The target is a ryanodine receptor Ryr domain-containing protein from Catenuloplanes.

Target sequence: MSVFPIGTVAAVCHAANRALQTAIGDPRPSADIPEPWERAATEASIRAVLAGATPEELHDAWCALKVDDGWRYGPRRDPVTRTHPCLVPYDDLPEAERRKDALFHAIVRVLAGP

Starting binder: VAPGLSPGTERRLRRRSRRALARMAAANGMTTDEYRRFLRSLAAEARRSSGDPHKTPYLFFLNK

Modelled complex:
């Protein structure tokens, strides 16, 4: 197995996410070139995966940020009511959402982990 | 078909979320408070860049 620098792994993850966004018709795709904040967020998550974080834990961390900002579950993302459909336990996520977390985890394990 | 979270489920989610943040913070050499501040700074930048005042940028999913 090859081990790549963390910045390279982050670039691969960003490109993979864009390909997935295109495949599912995401209305808000990422730009071709990741912004500095996108790279920093991705690299922080890569470090977590290398330290043993599971896809569930990555999801749970996102939930913590939303909850801290006053968000709760709702059937649609609505910034006015601060509701989001993914504010559920990982096992209750739609398969399409779980696949996003699993894709990231798989890329990191192959390129940067044991 | 749209279940709201029960109080028990929501409580469990909050507890797991706090534990997950602590582990991610440690993986990045930070305390949980430092990591929260780090992620909030990234969120502020993401909101400015995208024009979405509520974007929470962690990782892979811009609009998750």
């Amino acid at each position: 197995m090859s081990v790549f620098p963390i910045g390279t792994v982050a670039a691969v993850c960003h490109a993979a996410n864009r390909a997935l966004q295109t495949a599912i018709g995401d209305p808000r795709p990422s730009a071709d070139i990741p912004e500095p904040w996108e790279r920093a967020a991705t690299e922080a998550s890569i470090r977590a995966v290398l330290a043993g974080a599971t896809p569930e834990e990555l999801h749970d961390a996102w939930c913590a940020l939303k909850v801290d900002d006053g968000w709760r579950y709702g059937p649609r993302r609505d910034p006015v009511t601060r509701t989001h459909p993914c504010l559920v336990p990982y096992d209750d996520l739609p398969e399409a959402e779980r696949r996003k977390d699993a894709l990231f985890h798989a890329i990191v394990r192959v390129l940067a982990g044991p | 078909v749209a279940p709201g979270l029960s109080p028990g489920t929501e409580r469990r989610l909050r507890r797991r979320s706090r534990r997950a943040l602590a582990r991610m913070a440690a993986a990045n050499g930070m305390t949980t408070d430092e990591y929260r501040r780090f992620l909030r700074s990234l969120a502020a930048e993401a909101r400015r860049s995208s024009g979405d005042p509520h974007k929470t940028p962690y990782l892979f999913f811009l609009n998750k």

Every structure and outcome here comes from computation, and none from measurement.

## Design 1

What do R36P, E45K and D52P do to the starting binder? Together they are predicted to be harmless but no help, so the start remains the incumbent, the best design so far. The prolines give up salt bridges to target D68 and R77, while binder K45 still rests on target W37. The pose shifts, and new contacts near the binder's N-terminus may offset the losses.

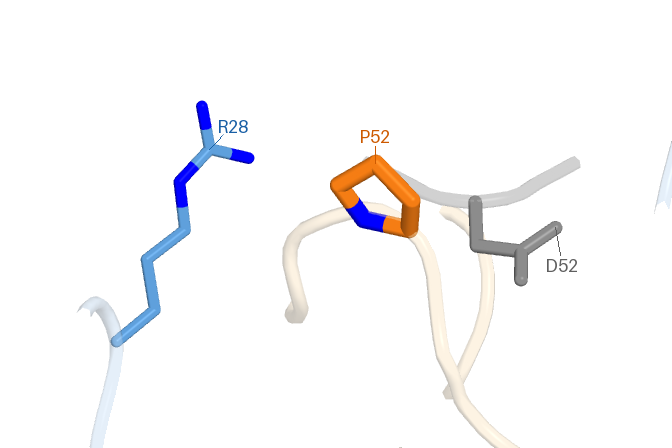
D52P near target R28, with the old binder overlaid on the new pose, the old side chain gray, the new one orange and the target blue. Throughout, dashed lines are the polar contacts of just the one model drawn; the description keeps to bonds found in a majority of the models.

## Design 2

How about T56D and L59F, in the binder's C-terminal tail? The modelled interface improves, and both mutations are carried forward. Binder L59 only grazes the target, whereas F59 lies against target W62. Binder D56 turns a hydrogen bond with target K66 into a salt bridge, despite the like charge of target D69 nearby. Either the aromatic contact or the charge pair could explain the gain.

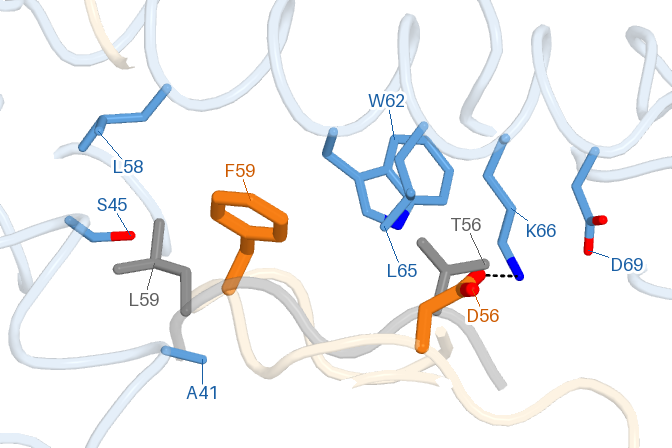
L59F and T56D among target residues including W62, L65, K66 and D69.

## Design 3

What happens with L5Y and F38M? Predicted binding is much weaker than the incumbent's. In the binder's N-terminal loop, Y5 leaves target Y73 for L87 and P89, keeping V88. Binder position 38 hardly reaches the target with either side chain. At the other end of the binder, F60 loses target C13, A16 and N17, so the damage may extend beyond the mutated sites.

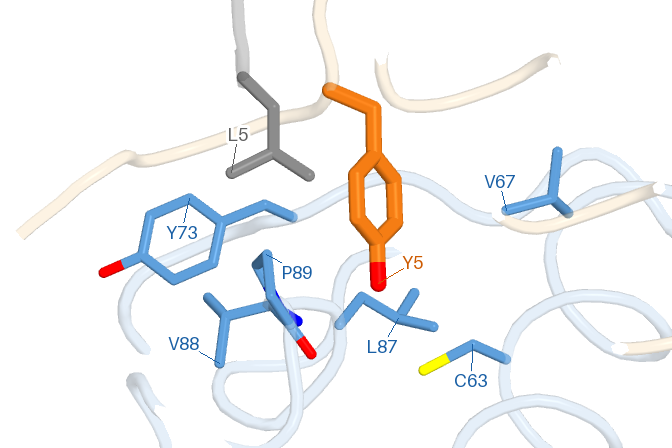
L5Y with target residues including Y73, L87, V88 and P89.

## Design 4

And if L5Y comes with R23E and E45T? The modelled interface deteriorates. Binder Y5 again misses target Y73, while T45 stays on target W37. R23E removes hydrogen bonds to the target backbone and replaces a salt bridge to target E57 with two neighboring negative charges. That repulsion is a plausible cost, though it cannot be separated from the other mutations.

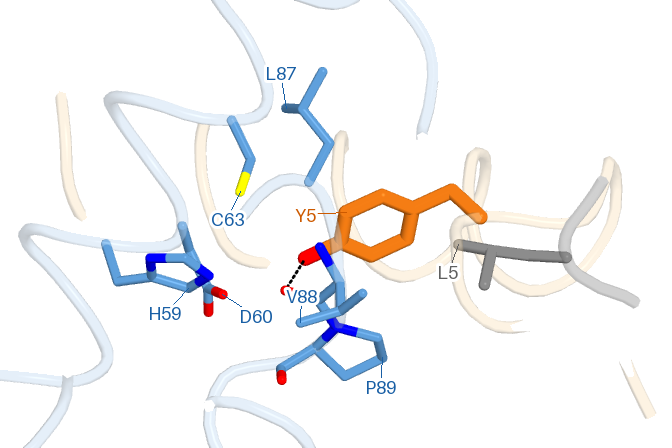
L5Y near target L87, V88 and P89, with the old binder overlaid on the new pose.

## Design 5

What comes of R23L, M24F and L62F? Predicted binding is stronger, and this design becomes the incumbent. Binder L62 makes only glancing contact, but F62 settles among target A16, N17, L20, K100, L103, F104 and I107, a largely hydrophobic pocket suited to a ring. Its backbone also hydrogen bonds to target N17.

On the binder's first helix, F24 keeps the methionine's contacts with target S45, A48 and A61 and adds A53, E57 and L58. Binder L23 gives up the salt bridge to target E57 but still leans on that residue. Burying more nonpolar surface probably helps, though the pose shifts and no single mutation can take the credit.

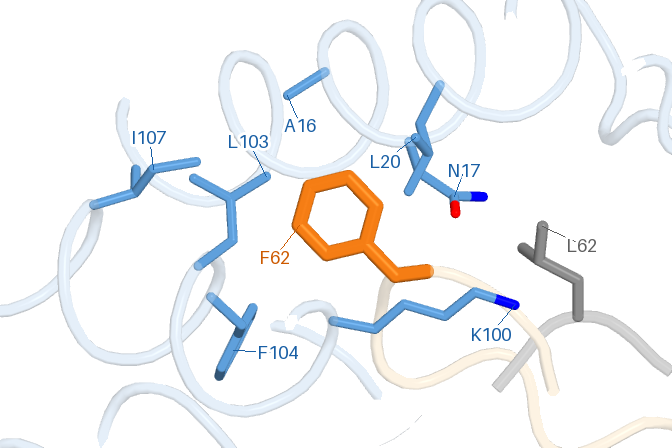
L62F amid target A16, N17, L20, K100, L103, F104 and I107, with the old binder overlaid on the new pose.

## Design 6

How does the binder respond to S17A, L21I and R40Q? The modelled interface deteriorates sharply. Binder S17 and L21, a helical turn apart, both sit against target A64; their replacements meet target D60 and A61 instead, and the pose moves. On the second helix, Q40 loses the arginine's salt bridge to target D68. The original residues may help hold the helices in register.

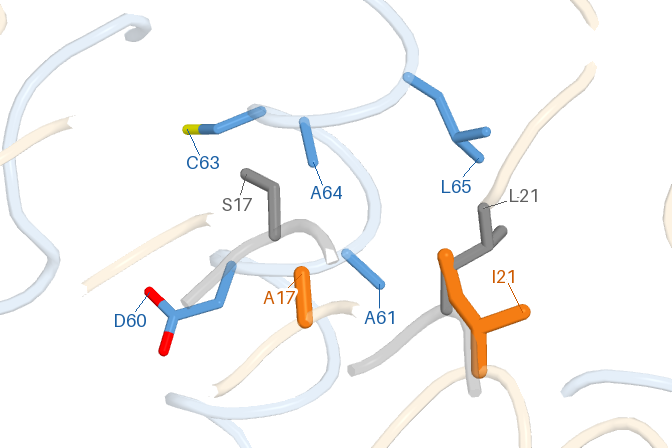
S17A and L21I facing target D60, A61, C63, A64 and L65.

## Design 7

Do H54N, K55F and N63D in the tail change anything? Predicted binding is about the same, and the incumbent stays. Binder D63 gains a salt bridge to target R28 and a hydrogen bond to target W62, but drops its backbone bond to target N17. Binder N54 lets go of target V80, and F55 takes over the lysine's contact with target W37. The gains and losses may simply cancel.

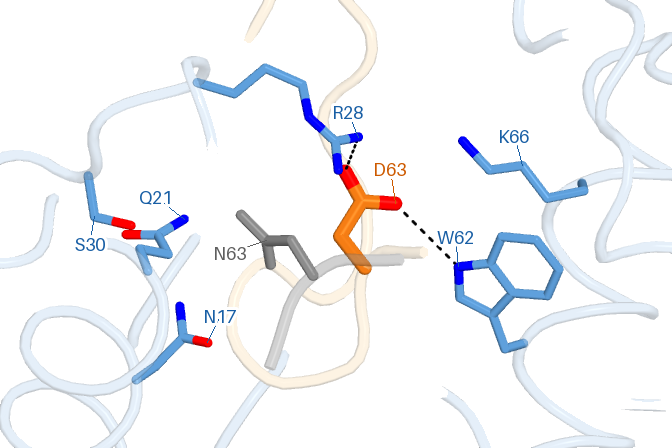
N63D with target residues including N17, R28 and W62.

## Design 8

What about L5F with Y35R? The pair is predicted to be very harmful. In the incumbent, binder L5 touches target Y73, and Y35 on the second helix covers target A44. The variant cannot be placed reliably on the target, so there are no new contacts to explain the result.

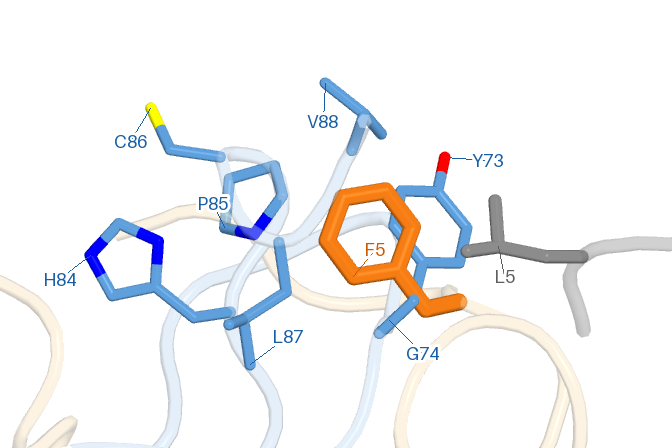
L5F near target Y73, L87 and V88, with the variant overlaid on the earlier design's pose.

## Design 9

Where do Y35F and H54N lead? The modelled interface holds level, and neither mutation is kept. Binder F35 covers target A44 as the tyrosine does, suggesting that the hydroxyl is dispensable. Binder N54 only skims target P79 and V80, so the histidine's contact with V80 again looks optional.

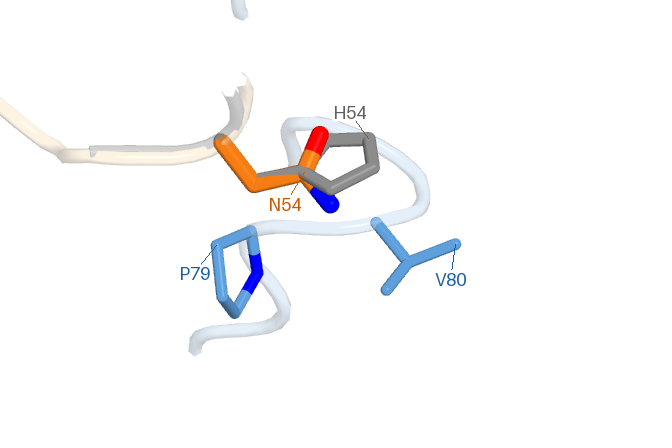
H54N beside target P79 and V80.

## Design 10

What is the effect of A2P and L39Q? They are predicted to be harmless, without displacing the incumbent. Near the binder's N-terminus, P2 loses the alanine's contact with target P75. On the second helix, Q39 still lies against target L65, perhaps because glutamine's methylene groups can stand in for part of a leucine.

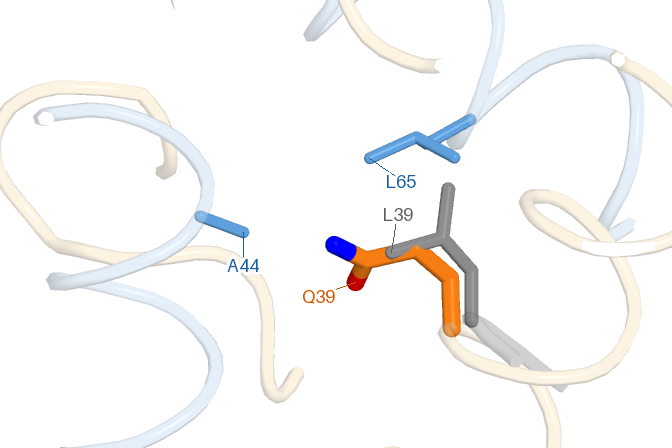
L39Q with target A44 and L65.

## Design 11

How do F24L, D56N and F61M fare? Predicted binding is far weaker. The smaller binder L24 no longer reaches target S45, A53 or E57. Neutral N56 cannot make the salt bridges that binder D56 now forms with target K66 and R77. In the tail, M61 keeps target C13 and F104 but loses N17. Both thinner packing and lost charge pairing are likely contributors.

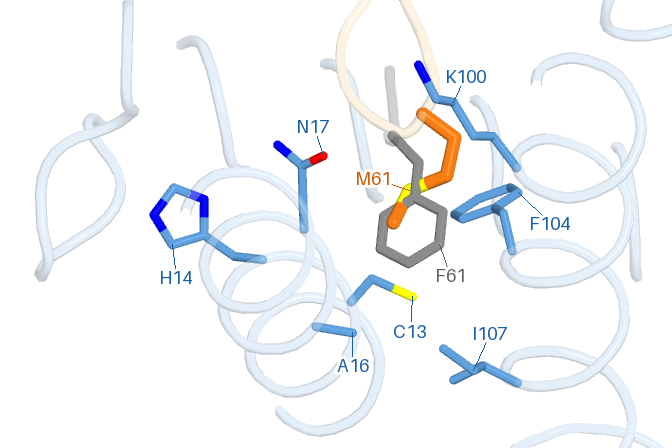
F61M among target residues including C13, N17 and F104.

## Design 12

What if L21W and A46I enlarge a side chain on each helix? The modelled interface deteriorates badly. Binder W21 contacts target A61 and L65 in place of A64, while I46 stays on target W37. The pose shifts, and binder L5 and L13 lose target Y73 and V88, respectively. The extra bulk may push the binder out of its seat.

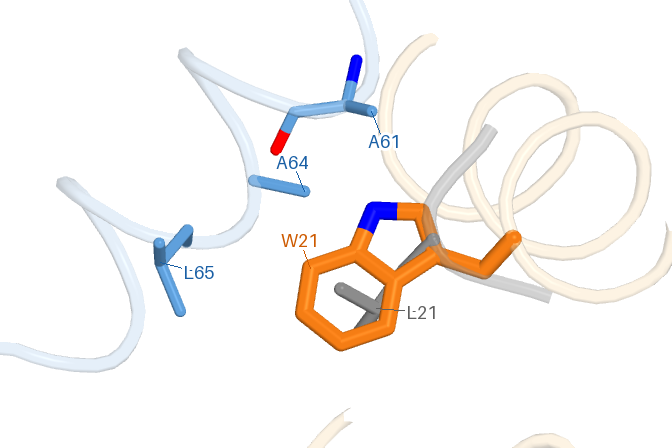
L21W against target A61, A64 and L65.

## Design 13

Do R16H, E45L and S49R make a difference? Predicted binding is essentially unchanged, so the incumbent remains. Binder H16 still touches target D60 but lacks the arginine's salt bridges to it and to target E56. Binder R49 trades a hydrogen bond with target E35 for contact with target W37, where L45 also rests. A new salt bridge from binder R12 to target D92 may compensate.

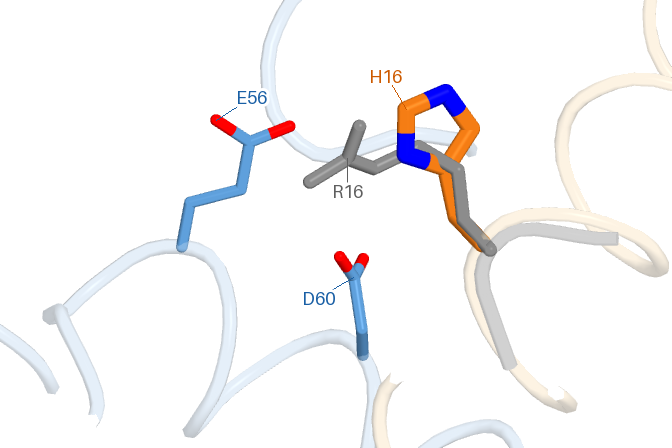
R16H beside target E56 and D60.

## Design 14

What follows from L21G, F38K and P57L? The combination is predicted to be harmful. Binder G21 has no side chain to offer target A64, and glycine tends to destabilize helices. Binder K38 abandons the ring's contacts with target A40 and A44. In the tail, L57 keeps target W37 and adds L65, so the losses on the helices seem the likelier cause.

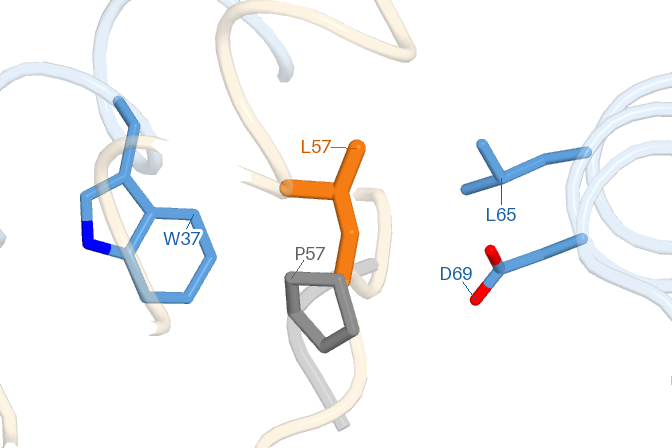
P57L with target W37, L65 and D69.

## Design 15

How does G4V with Y35L turn out? Predicted binding is much weaker. Binder G4 only brushes target Y73, and V4 finds no stable partner, while L35 loses target A44. Since F35 is tolerated and designs with L35 or R35 suffer, this position may need a ring. However, valine could also restrict a loop shape that glycine allows.

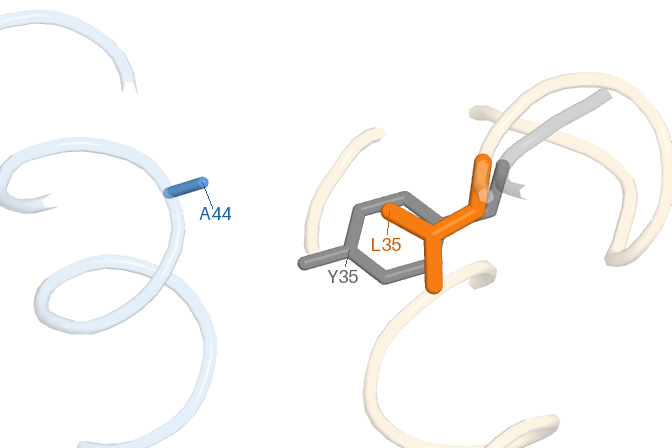
Y35L near target A44.

## Design 16

What do A27R, H54F and F62D bring? The modelled interface deteriorates greatly. Binder R27 adds a salt bridge to target E57, and F54 moves from target V80 to P79. But D62 vacates the pocket around target L20, L103, F104 and I107. A carboxylate is costly to bury among such nonpolar groups, making F62D the leading suspect, although it is not tested alone.

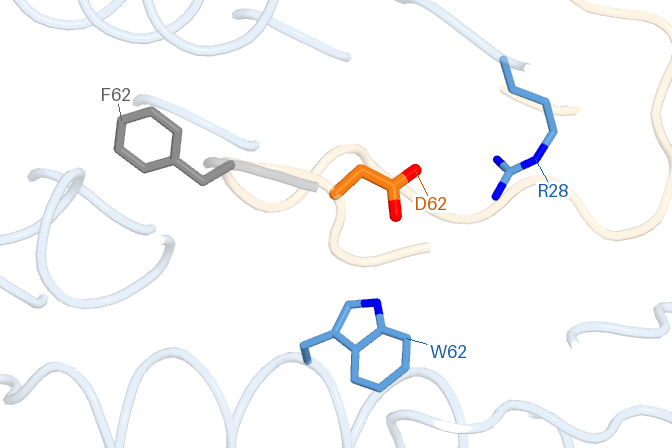
F62D with target R28 and W62, with the old binder overlaid on the new pose.

## Design 17

And L42Y together with K64D? They are predicted to be harmful. The binder's terminal K64 lies against target W62, C86 and E97, hydrogen bonds to target H59 and pairs with target D101. D64 turns to target K66 and R77 instead, as might be expected of an acid repelled from an acidic site. Binder Y42 keeps target W37 and A40 but loses A41, which may also matter.

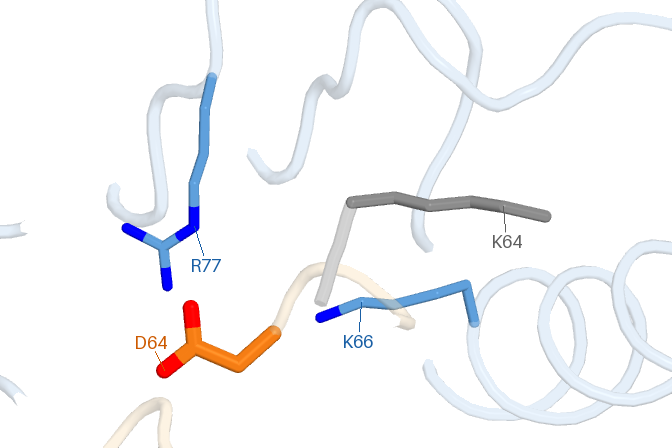
K64D near target K66 and R77, with the old binder overlaid on the new pose.

## Design 18

What happens with S17A and E45D? Predicted binding is weaker. Binder D45 stays on target W37, but A17 again contacts target D60 instead of A64. As in design 6, binder L5, L13 and R16 lose packing against target Y73, V88 and E56, respectively. The repeated pattern suggests that serine helps position the first helix, though neither design isolates it.

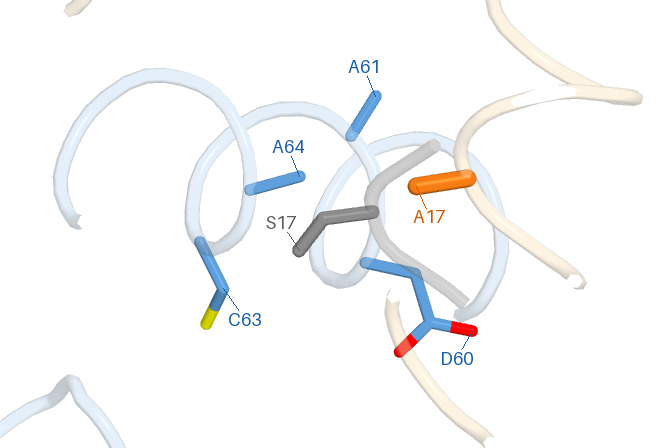
S17A facing target D60, A61, C63 and A64.

## What this target wants

The best design overall is design 5, which carries R23L, M24F, T56D, L59F and L62F. Its interface is modelled with confidence, and its predicted binding is far stronger than the starting binder's.

Final binder: VAPGLSPGTERRLRRRSRRALALFAAANGMTTDEYRRFLRSLAAEARRSSGDPHKDPYFFFFNK

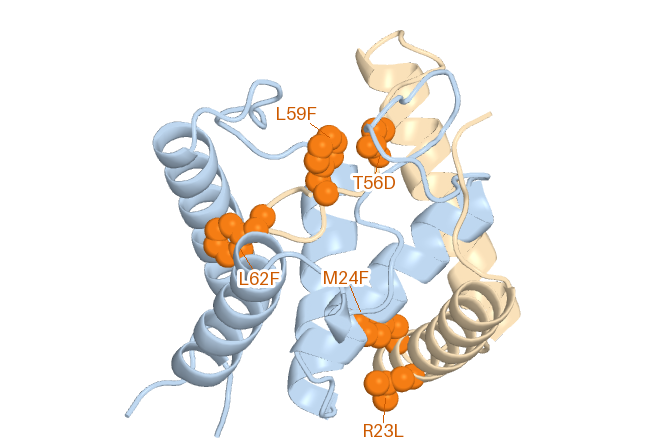
The final complex, with the target pale blue, the binder pale orange and side chains that differ from the start as orange spheres.

Because the mutations come in groups, lessons about single positions are inferences. The predictions favor phenylalanine at binder position 62, in the pocket lined by target L20, L103, F104 and I107, and at 24, among target A48, L58 and A61. They also favor an aromatic ring at binder position 35, over target A44. Binder F59 arrives in an improved design but has no steady contact in the final one, so its role is less clear.

In the tail, the predictions favor complementary charges: an acid at binder position 56 for target K66 and R77, and lysine at 64 for target D101. Nearer the N-terminus, they favor keeping binder L5 by target Y73, and binder S17 and L21 against target A64. The salt bridges from binder R16 and R36 appear more negotiable, as do the side chains at 39 and 54.

The changes to avoid, on these predictions, are acids at binder positions 23, 62 or 64, aromatic rings at 5, alanine at 17, leucine or arginine at 35, and a larger, smaller or beta-branched replacement for L21.